A helical minibinder against a flavodoxin-like protein

The surface covered by this binder was formed by helices and loops of a flavodoxin-like domain-containing protein from Bacillota. It combined aromatic and aliphatic side chains with several charged and polar ones, and the 63-residue binder met it with two helices. All structures and binding outcomes described here were computed, and none was measured.

Target sequence: MATKILIAYFSHWGHSQNFAEQIQKLTGGDLFEIKTSTDYPEAHDPCSIQAHQEQLADFRPELTNHVQNMAQYTTVLIGHPIWWYREPMVIRSFWEAYNFTDKKVIPFATSGDVGIANTEKDTKDWLPNADAKPGLRLETHAVEDNVPEIEKWLKKDAVIK

Starting binder sequence: IKEIIEALRVILTGIMTLRFKVRDYGWENGMTEEVRETLKALEDIFEALSNIYTDARREYRAQ

In silico complex, binder last:
Amino acid sequence: MATKILIAYFSHWGHSQNFAEQIQKLTGGDLFEIKTSTDYPEAHDPCSIQAHQEQLADFRPELTNHVQNMAQYTTVLIGHPIWWYREPMVIRSFWEAYNFTDKKVIPFATSGDVGIANTEKDTKDWLPNADAKPGLRLETHAVEDNVPEIEKWLKKDAVIK
Amino acid sequence: IKEIIEALRVILTGIMTLRFKVRDYGWENGMTEEVRETLKALEDIFEALSNIYTDARREYRAQ
């Protein structure tokens, strides 16, 4: 039976969007930009301060769009920048909005230097009935330079042949 | 568990503030090896406490 792939992502400065688009080119999956009514400042420090405040408040930013048939997807990749060593709180809003039972769920991320291990742990902890697979983090400006690494990772996680 | 969560929020906020102050000091006075080592130590402490906080918040929500 053919797999159906969702590539969901949140991106503030476009870097995680670029990563998601490369995954789409390799997989043919459906792109979905996770949108929120929360406004994040364009400037780095004010955005960073707001992101930290959300994390400490355990805040759930409101989602303003929704996946129209989550049940059809057997594989869901969920991408984001790394904010304060883990996923932005909007990703937790997305996790809590759907049932991921028996789906393969795979995080991907962009960052300056922070790895994806904390997001991988949180994915398992928040989605215990999903088949959580190893993620991939790429440096924020190196996404287009790392297509072979993306392809290798997707093969290892059995997203592509 | 609530009191632990509240204490951790205060500490994490303080570490964030201190990181910005040390970074700004370095930008104004030089990003010496000592400044970079201090920032790294604060980052490591922040990450460790953030992980404890995340686990504590998850347990509290389950109650």

At the outset, binder helix 1 lay against target Asp45, Ile49, His52, Leu56 and Trp84, while helix 2 also reached target Asp58, Tyr85, Arg86 and the stretch from Asn118 to Trp126. Each variant was built from, and compared with, the parent sequence, meaning the best design up to that point.

1. With F46Y, the binder was expected to bind more tightly. Binder Phe46, on helix 2, had nestled against target His52, Trp84 and Tyr85. Tyrosine kept those neighbours and added a hydrogen bond to His52, which probably explained the gain, although binder Phe20 lost touch with target Trp84. This variant became the parent sequence.

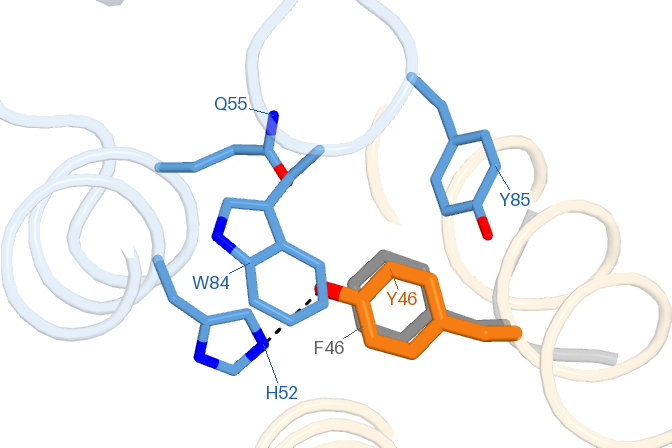
F46Y beside target His52, Trp84 and Tyr85, with the old side chain gray, the new one orange and target residues blue. Throughout, dashed lines are the polar contacts of just the one model drawn; the text follows the consensus of the predictions, so the two can differ.

2. With E47W in place, predicted binding was far weaker than for the parent sequence. Binder Glu47, on helix 2, had rested on target Tyr85 and hydrogen-bonded to target Asn118. Tryptophan touched both but made no such bond, suggesting that a bulky ring was a poor replacement for the carboxylate. Glu47 was retained.

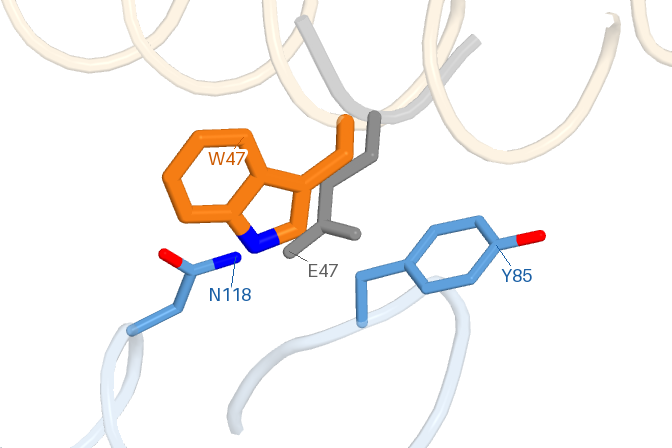
E47W with target Tyr85 and Asn118.

3. The R9K variant was predicted to bind the target better. On helix 1, binder Arg9 had leaned on target Leu56 and hydrogen-bonded to its backbone, whereas lysine, also positively charged, kept only the packing in this model. The contacts did not explain the gain. Lys9 was carried forward.

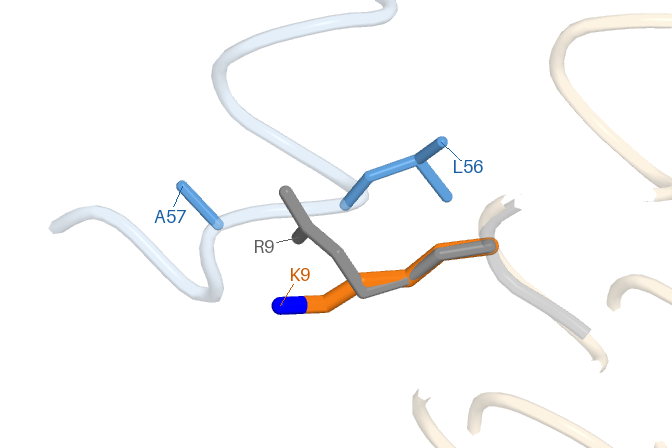
R9K with target Leu56 and Ala57.

4. Following R19A and R58A, modelled binding was weaker. Binder Arg19, on helix 1, had touched and hydrogen-bonded to target Tyr85. Binder Arg58, on helix 2, had lain against target Asp125 and Trp126, forming a salt bridge with the aspartate. Neither alanine held a steady contact, and binder Leu12, Ser50 and Thr54 also lost interactions. The cost could not be assigned to either substitution alone, and both were dropped.

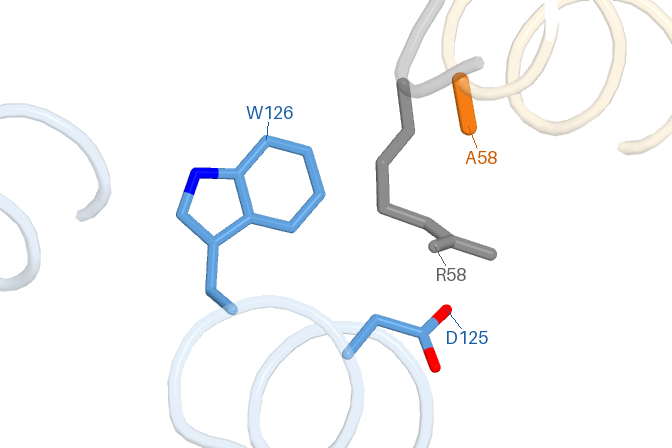
R58A with target Asp125 and Trp126.

5. The E47L substitution reduced predicted affinity. Leucine preserved the contact of binder Glu47 with target Tyr85 but could not hydrogen-bond to target Asn118, and binder Ser50 lost its bond to target Arg86. Taken with E47W, this suggested that the position needed polarity or negative charge as well as packing. The glutamate stayed.

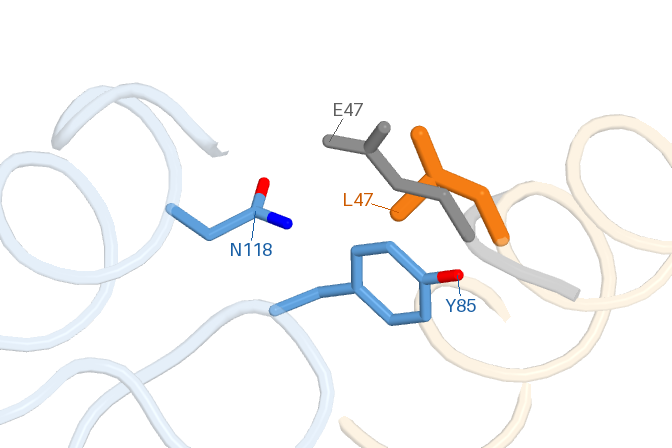
E47L with target Tyr85 and Asn118.

6. N51T yielded a binder computed to grip the target about as firmly as the parent sequence. Binder Asn51, on helix 2, had hydrogen-bonded to target Arg86 and Asn118. Threonine kept the Arg86 bond and touched target Lys121, so the link from this position to Asn118 appeared dispensable. The substitution was not adopted.

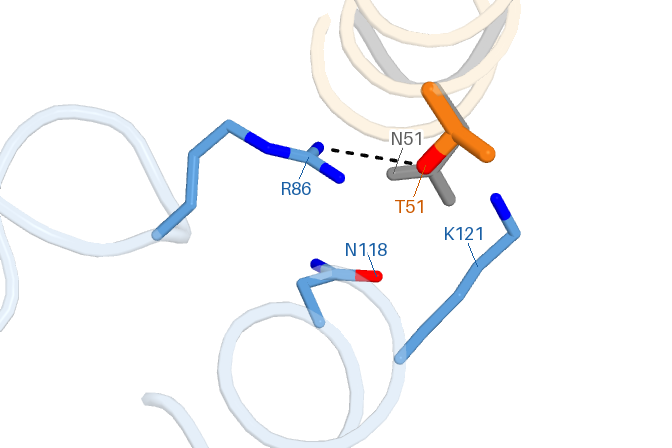
N51T with target Arg86, Asn118 and Lys121.

7. With N51Q, the binder was expected to bind less tightly. Glutamine offered the same amide on a longer arm, yet it lost the asparagine's hydrogen bonds and only grazed target Arg86, Asn118 and Lys121. Binder Glu47 and Ser50 lost their hydrogen bonds too, so the extra length may have unsettled the surrounding polar network. Asn51 remained.

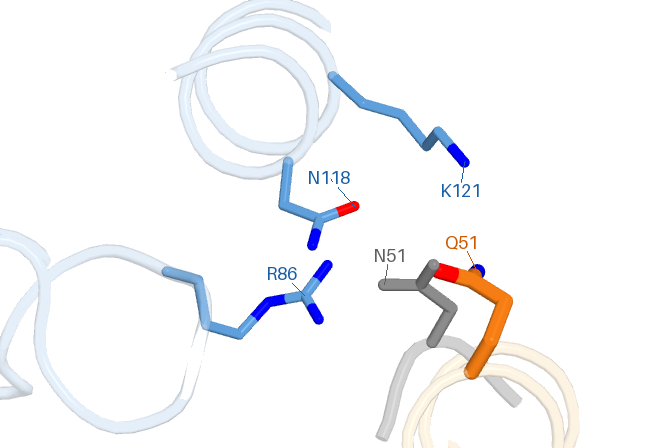
N51Q with target Arg86, Asn118 and Lys121.

8. With F20W and Y53W in place, computed binding was much weaker. On helix 1, binder Phe20 had touched target Ile49 and Trp84, while tryptophan reached only Ile49. On helix 2, replacing binder Tyr53 removed a hydrogen bond to the backbone of target Leu56, although the new ring lay against target Gln55 and Leu56. Binder Leu12 and Arg19 also lost contacts. The larger rings perhaps disturbed the fit, but their effects were not separated, and neither was kept.

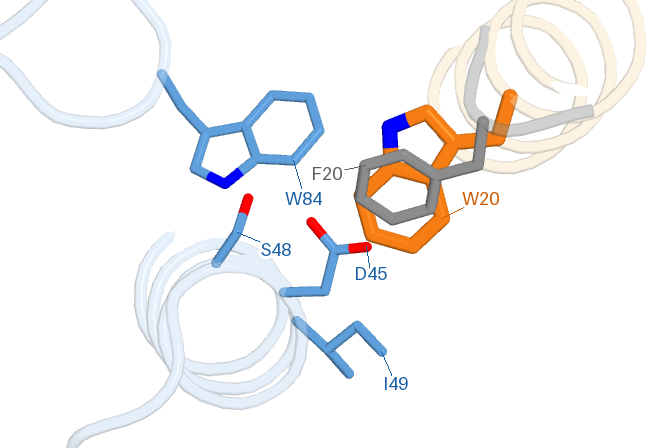
F20W with target Asp45, Ser48, Ile49 and Trp84.

9. The Y53L variant was predicted to bind about as well as the parent sequence. Leucine gave up the hydrogen bond of binder Tyr53 and merely brushed target Leu56. Meanwhile binder Arg57 gained hydrogen bonds to the backbone of target Gln55 and Leu56, possibly compensating for its neighbour. The parent sequence kept Tyr53.

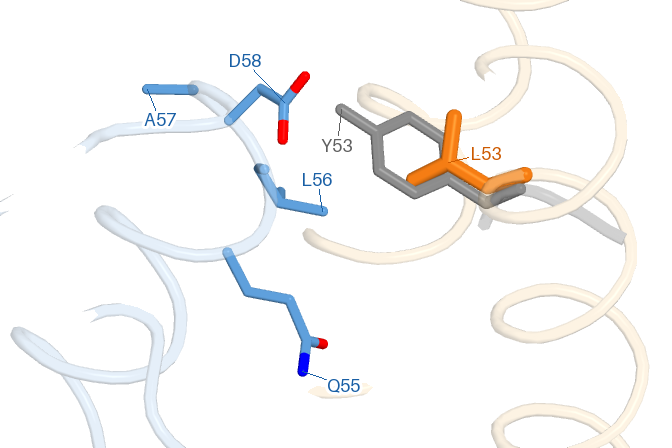
Y53L with target Gln55, Leu56, Ala57 and Asp58.

10. Following T54S, modelled binding was about as strong as before. Binder Thr54, on helix 2, had hydrogen-bonded to target Arg86 and sat against both it and target Trp126. Serine, lacking the methyl group, kept only the hydrogen bond, which suggested that a small hydroxyl-bearing side chain sufficed. The substitution was not carried forward.

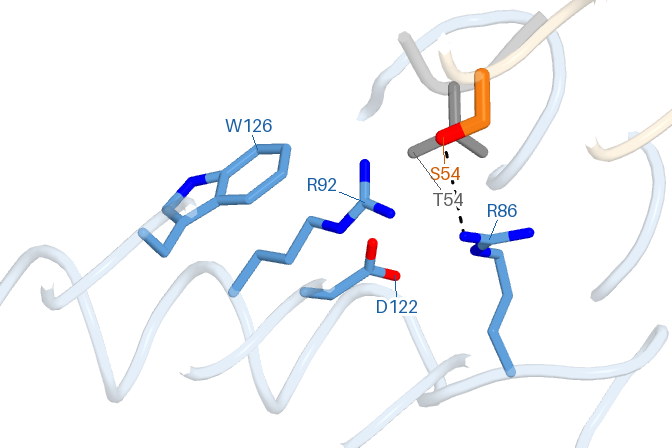
T54S with target Arg86, Arg92, Asp122 and Trp126.

11. The E43G substitution enhanced predicted affinity. Binder Glu43, on helix 2, had placed its negative charge near that of target Asp113, whereas glycine made only a glancing contact with target Tyr85. Glycine usually costs helix stability, so relief of charge repulsion was a plausible source of the gain. Gly43 entered the parent sequence.

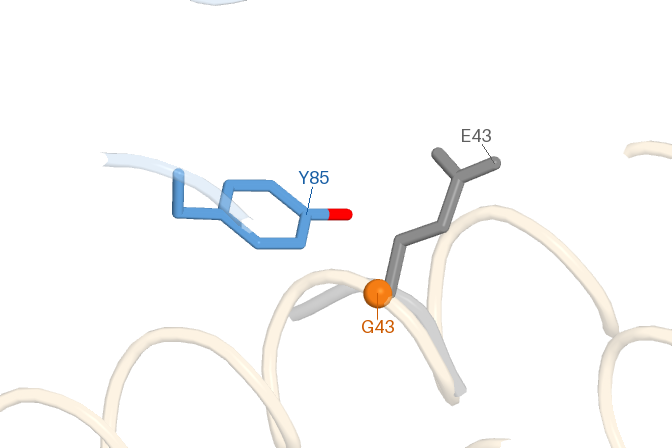
E43G with target Tyr85.

12. R19M and R57Q together yielded a binder computed to grip the target more firmly. On helix 1, binder position 19 traded a hydrogen bond to target Tyr85 for nonpolar contact with target Trp84. On helix 2, binder Gln57 still touched target Asp58 but lacked the arginine's salt bridge. New hydrogen bonds joined binder Thr13 to target His52 and binder Tyr53 to the backbone of target Gln55. Flexible methionine suits aromatic surfaces, but neither substitution was tested alone. Both were carried forward.

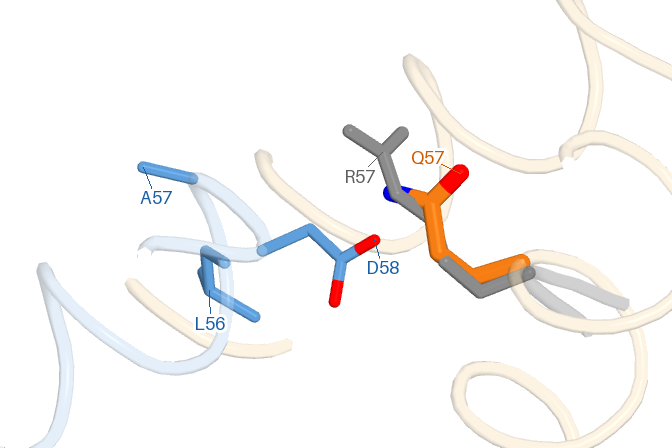
R57Q with target Leu56, Ala57 and Asp58.

13. With T54F, the binder was expected to bind less tightly. Phenylalanine pressed against target Gln55 and Arg86, giving up the threonine's hydrogen bond to Arg86 and its contact with target Trp126. Binder Ser50 and Tyr53 also lost hydrogen bonds. Since serine had been tolerated, the likely causes were added bulk, the missing hydroxyl or both. Thr54 was retained.

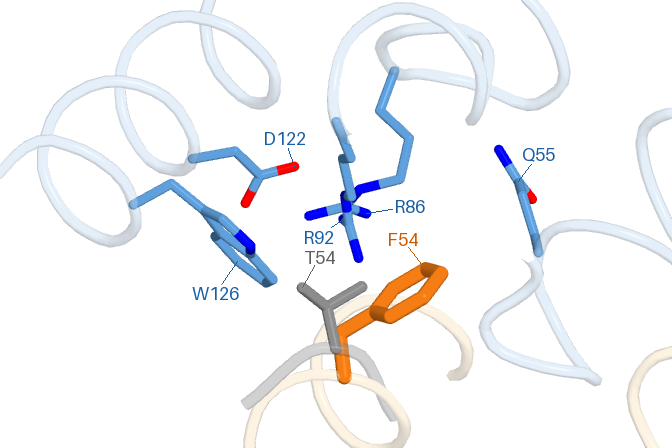
T54F with target Gln55, Arg86 and Trp126.

14. With M16W in place, predicted binding was far weaker than for the parent sequence. Binder Met16, on helix 1, had fitted against target Ile49, His52 and Trp84, and tryptophan met the same residues. However, binder Lys9, Thr13 and Tyr53 lost hydrogen bonds, even as binder Phe20 regained contact with target Trp84. The rigid ring may have shifted the helices on a patch that methionine already filled well. Met16 stayed.

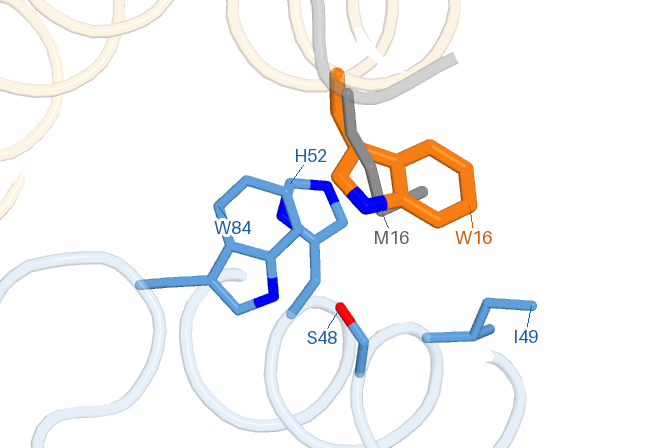
M16W with target Ser48, Ile49, His52 and Trp84.

15. The A48S variant was predicted to bind about equally well. Neither alanine nor serine at this position on binder helix 2 made steady contact with the target, so the added hydroxyl presumably had no partner across the interface. The parent sequence was unchanged.

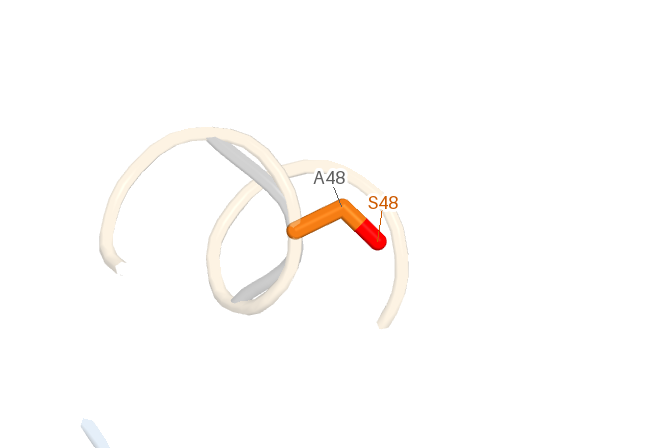
A48S, with no target residue close enough to be drawn.

16. Following N51A, the binder was modelled as binding about as strongly as before. Alanine lost the hydrogen bonds of binder Asn51 to target Arg86 and Asn118 and scarcely reached Arg86, while binder Tyr53 gained contact with target Gln55. Alongside the threonine and glutamine results, this suggested that staying compact mattered more here than hydrogen bonding. Alanine was not adopted.

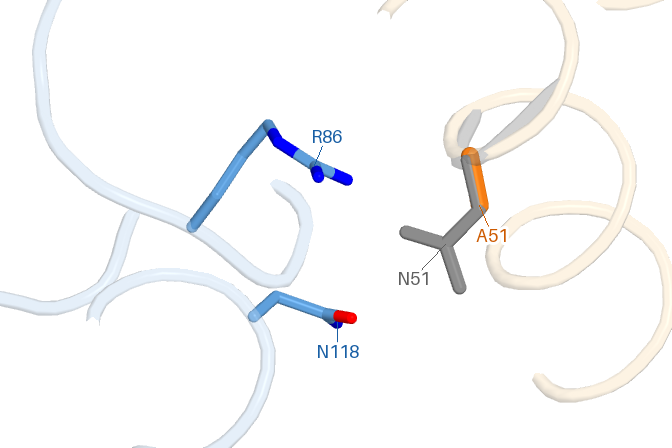
N51A with target Arg86 and Asn118.

17. The L12H substitution reduced computed affinity. Binder Leu12, on helix 1, had rested on target Leu56, and histidine touched target His52 as well. Hydrogen bonds were rearranged, with gains at binder Ser50, Gln57 and Arg61 and losses at binder Lys9, Asn51 and Tyr53. These mixed changes gave no clear explanation, although a polar ring may have suited the target leucine poorly. Leu12 was kept.

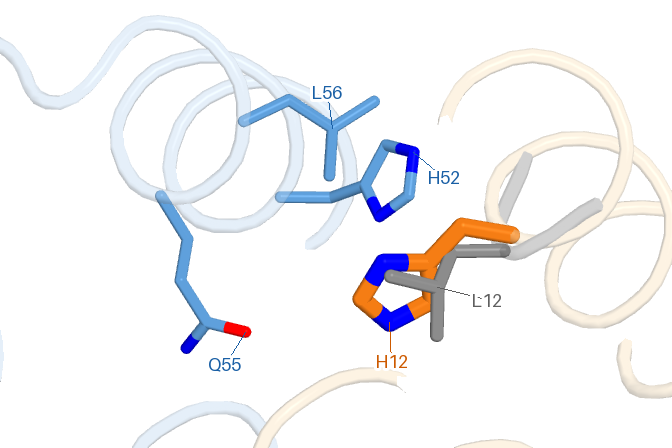
L12H with target His52, Gln55 and Leu56.

18. D55V yielded a binder expected to grip the target about as firmly as the parent sequence. Binder Asp55, on helix 2, had formed a salt bridge with target Lys121 while sitting near the like charge of target Asp125. Valine made no lasting contact, so the loss of attraction and of repulsion may have cancelled out. Asp55 remained.

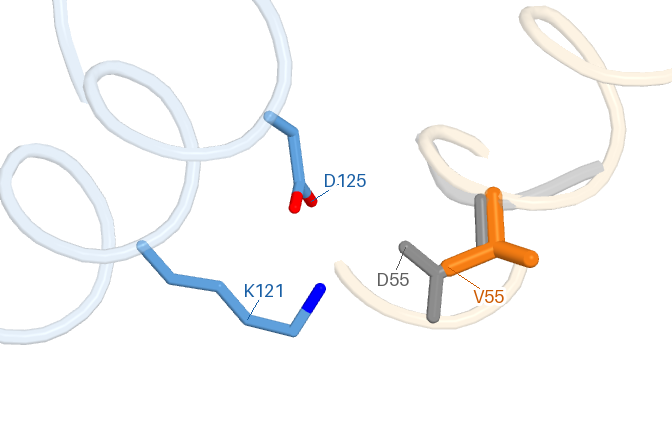
D55V with target Lys121 and Asp125.

The best design overall was variant 12, which carried R9K, R19M, E43G, F46Y and R57Q. It was predicted to bind far better than the starting design, and its interface was modelled with confidence.

Final binder sequence: IKEIIEALKVILTGIMTLMFKVRDYGWENGMTEEVRETLKALGDIYEALSNIYTDAQREYRAQ

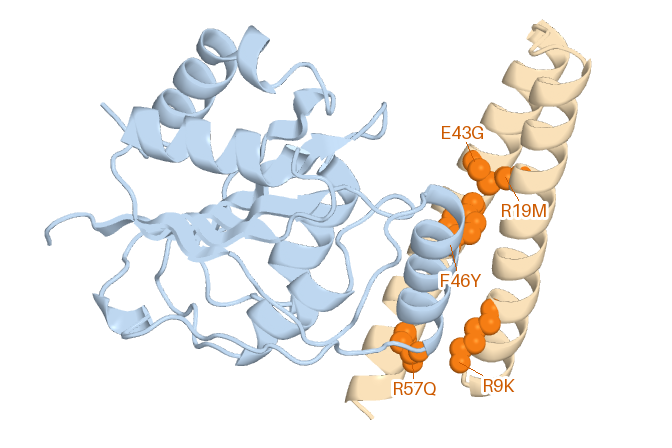
The whole final complex, with the target pale blue, the binder pale orange and the side chains that differ from the start as orange spheres.

The predictions favored a closely fitted, largely nonpolar core over target Ile49, His52, Leu56, Trp84 and Tyr85. The binder supplied it with aliphatic Leu12, flexible Met16, aromatic Phe20 and Tyr46, whose hydroxyl also reached target His52. Lysine was preferred to arginine at binder position 9, and Met19 and Gln57 were favored as a pair.

Around target Arg86 and Asn118, the predictions favored glutamate at binder position 47, a compact residue at 51 and a small hydroxyl-bearing one at 54, while positions 48, 53 and 55 each tolerated a replacement. The things to avoid in the binder were negative charge at 43 near target Asp113, histidine at 12, glutamine at 51, large hydrophobic groups at 47 or 54, and trimming both 19 and 58 to alanine. The largest predicted losses all came in variants that introduced tryptophan, at 16, at 47, or at 20 and 53 together.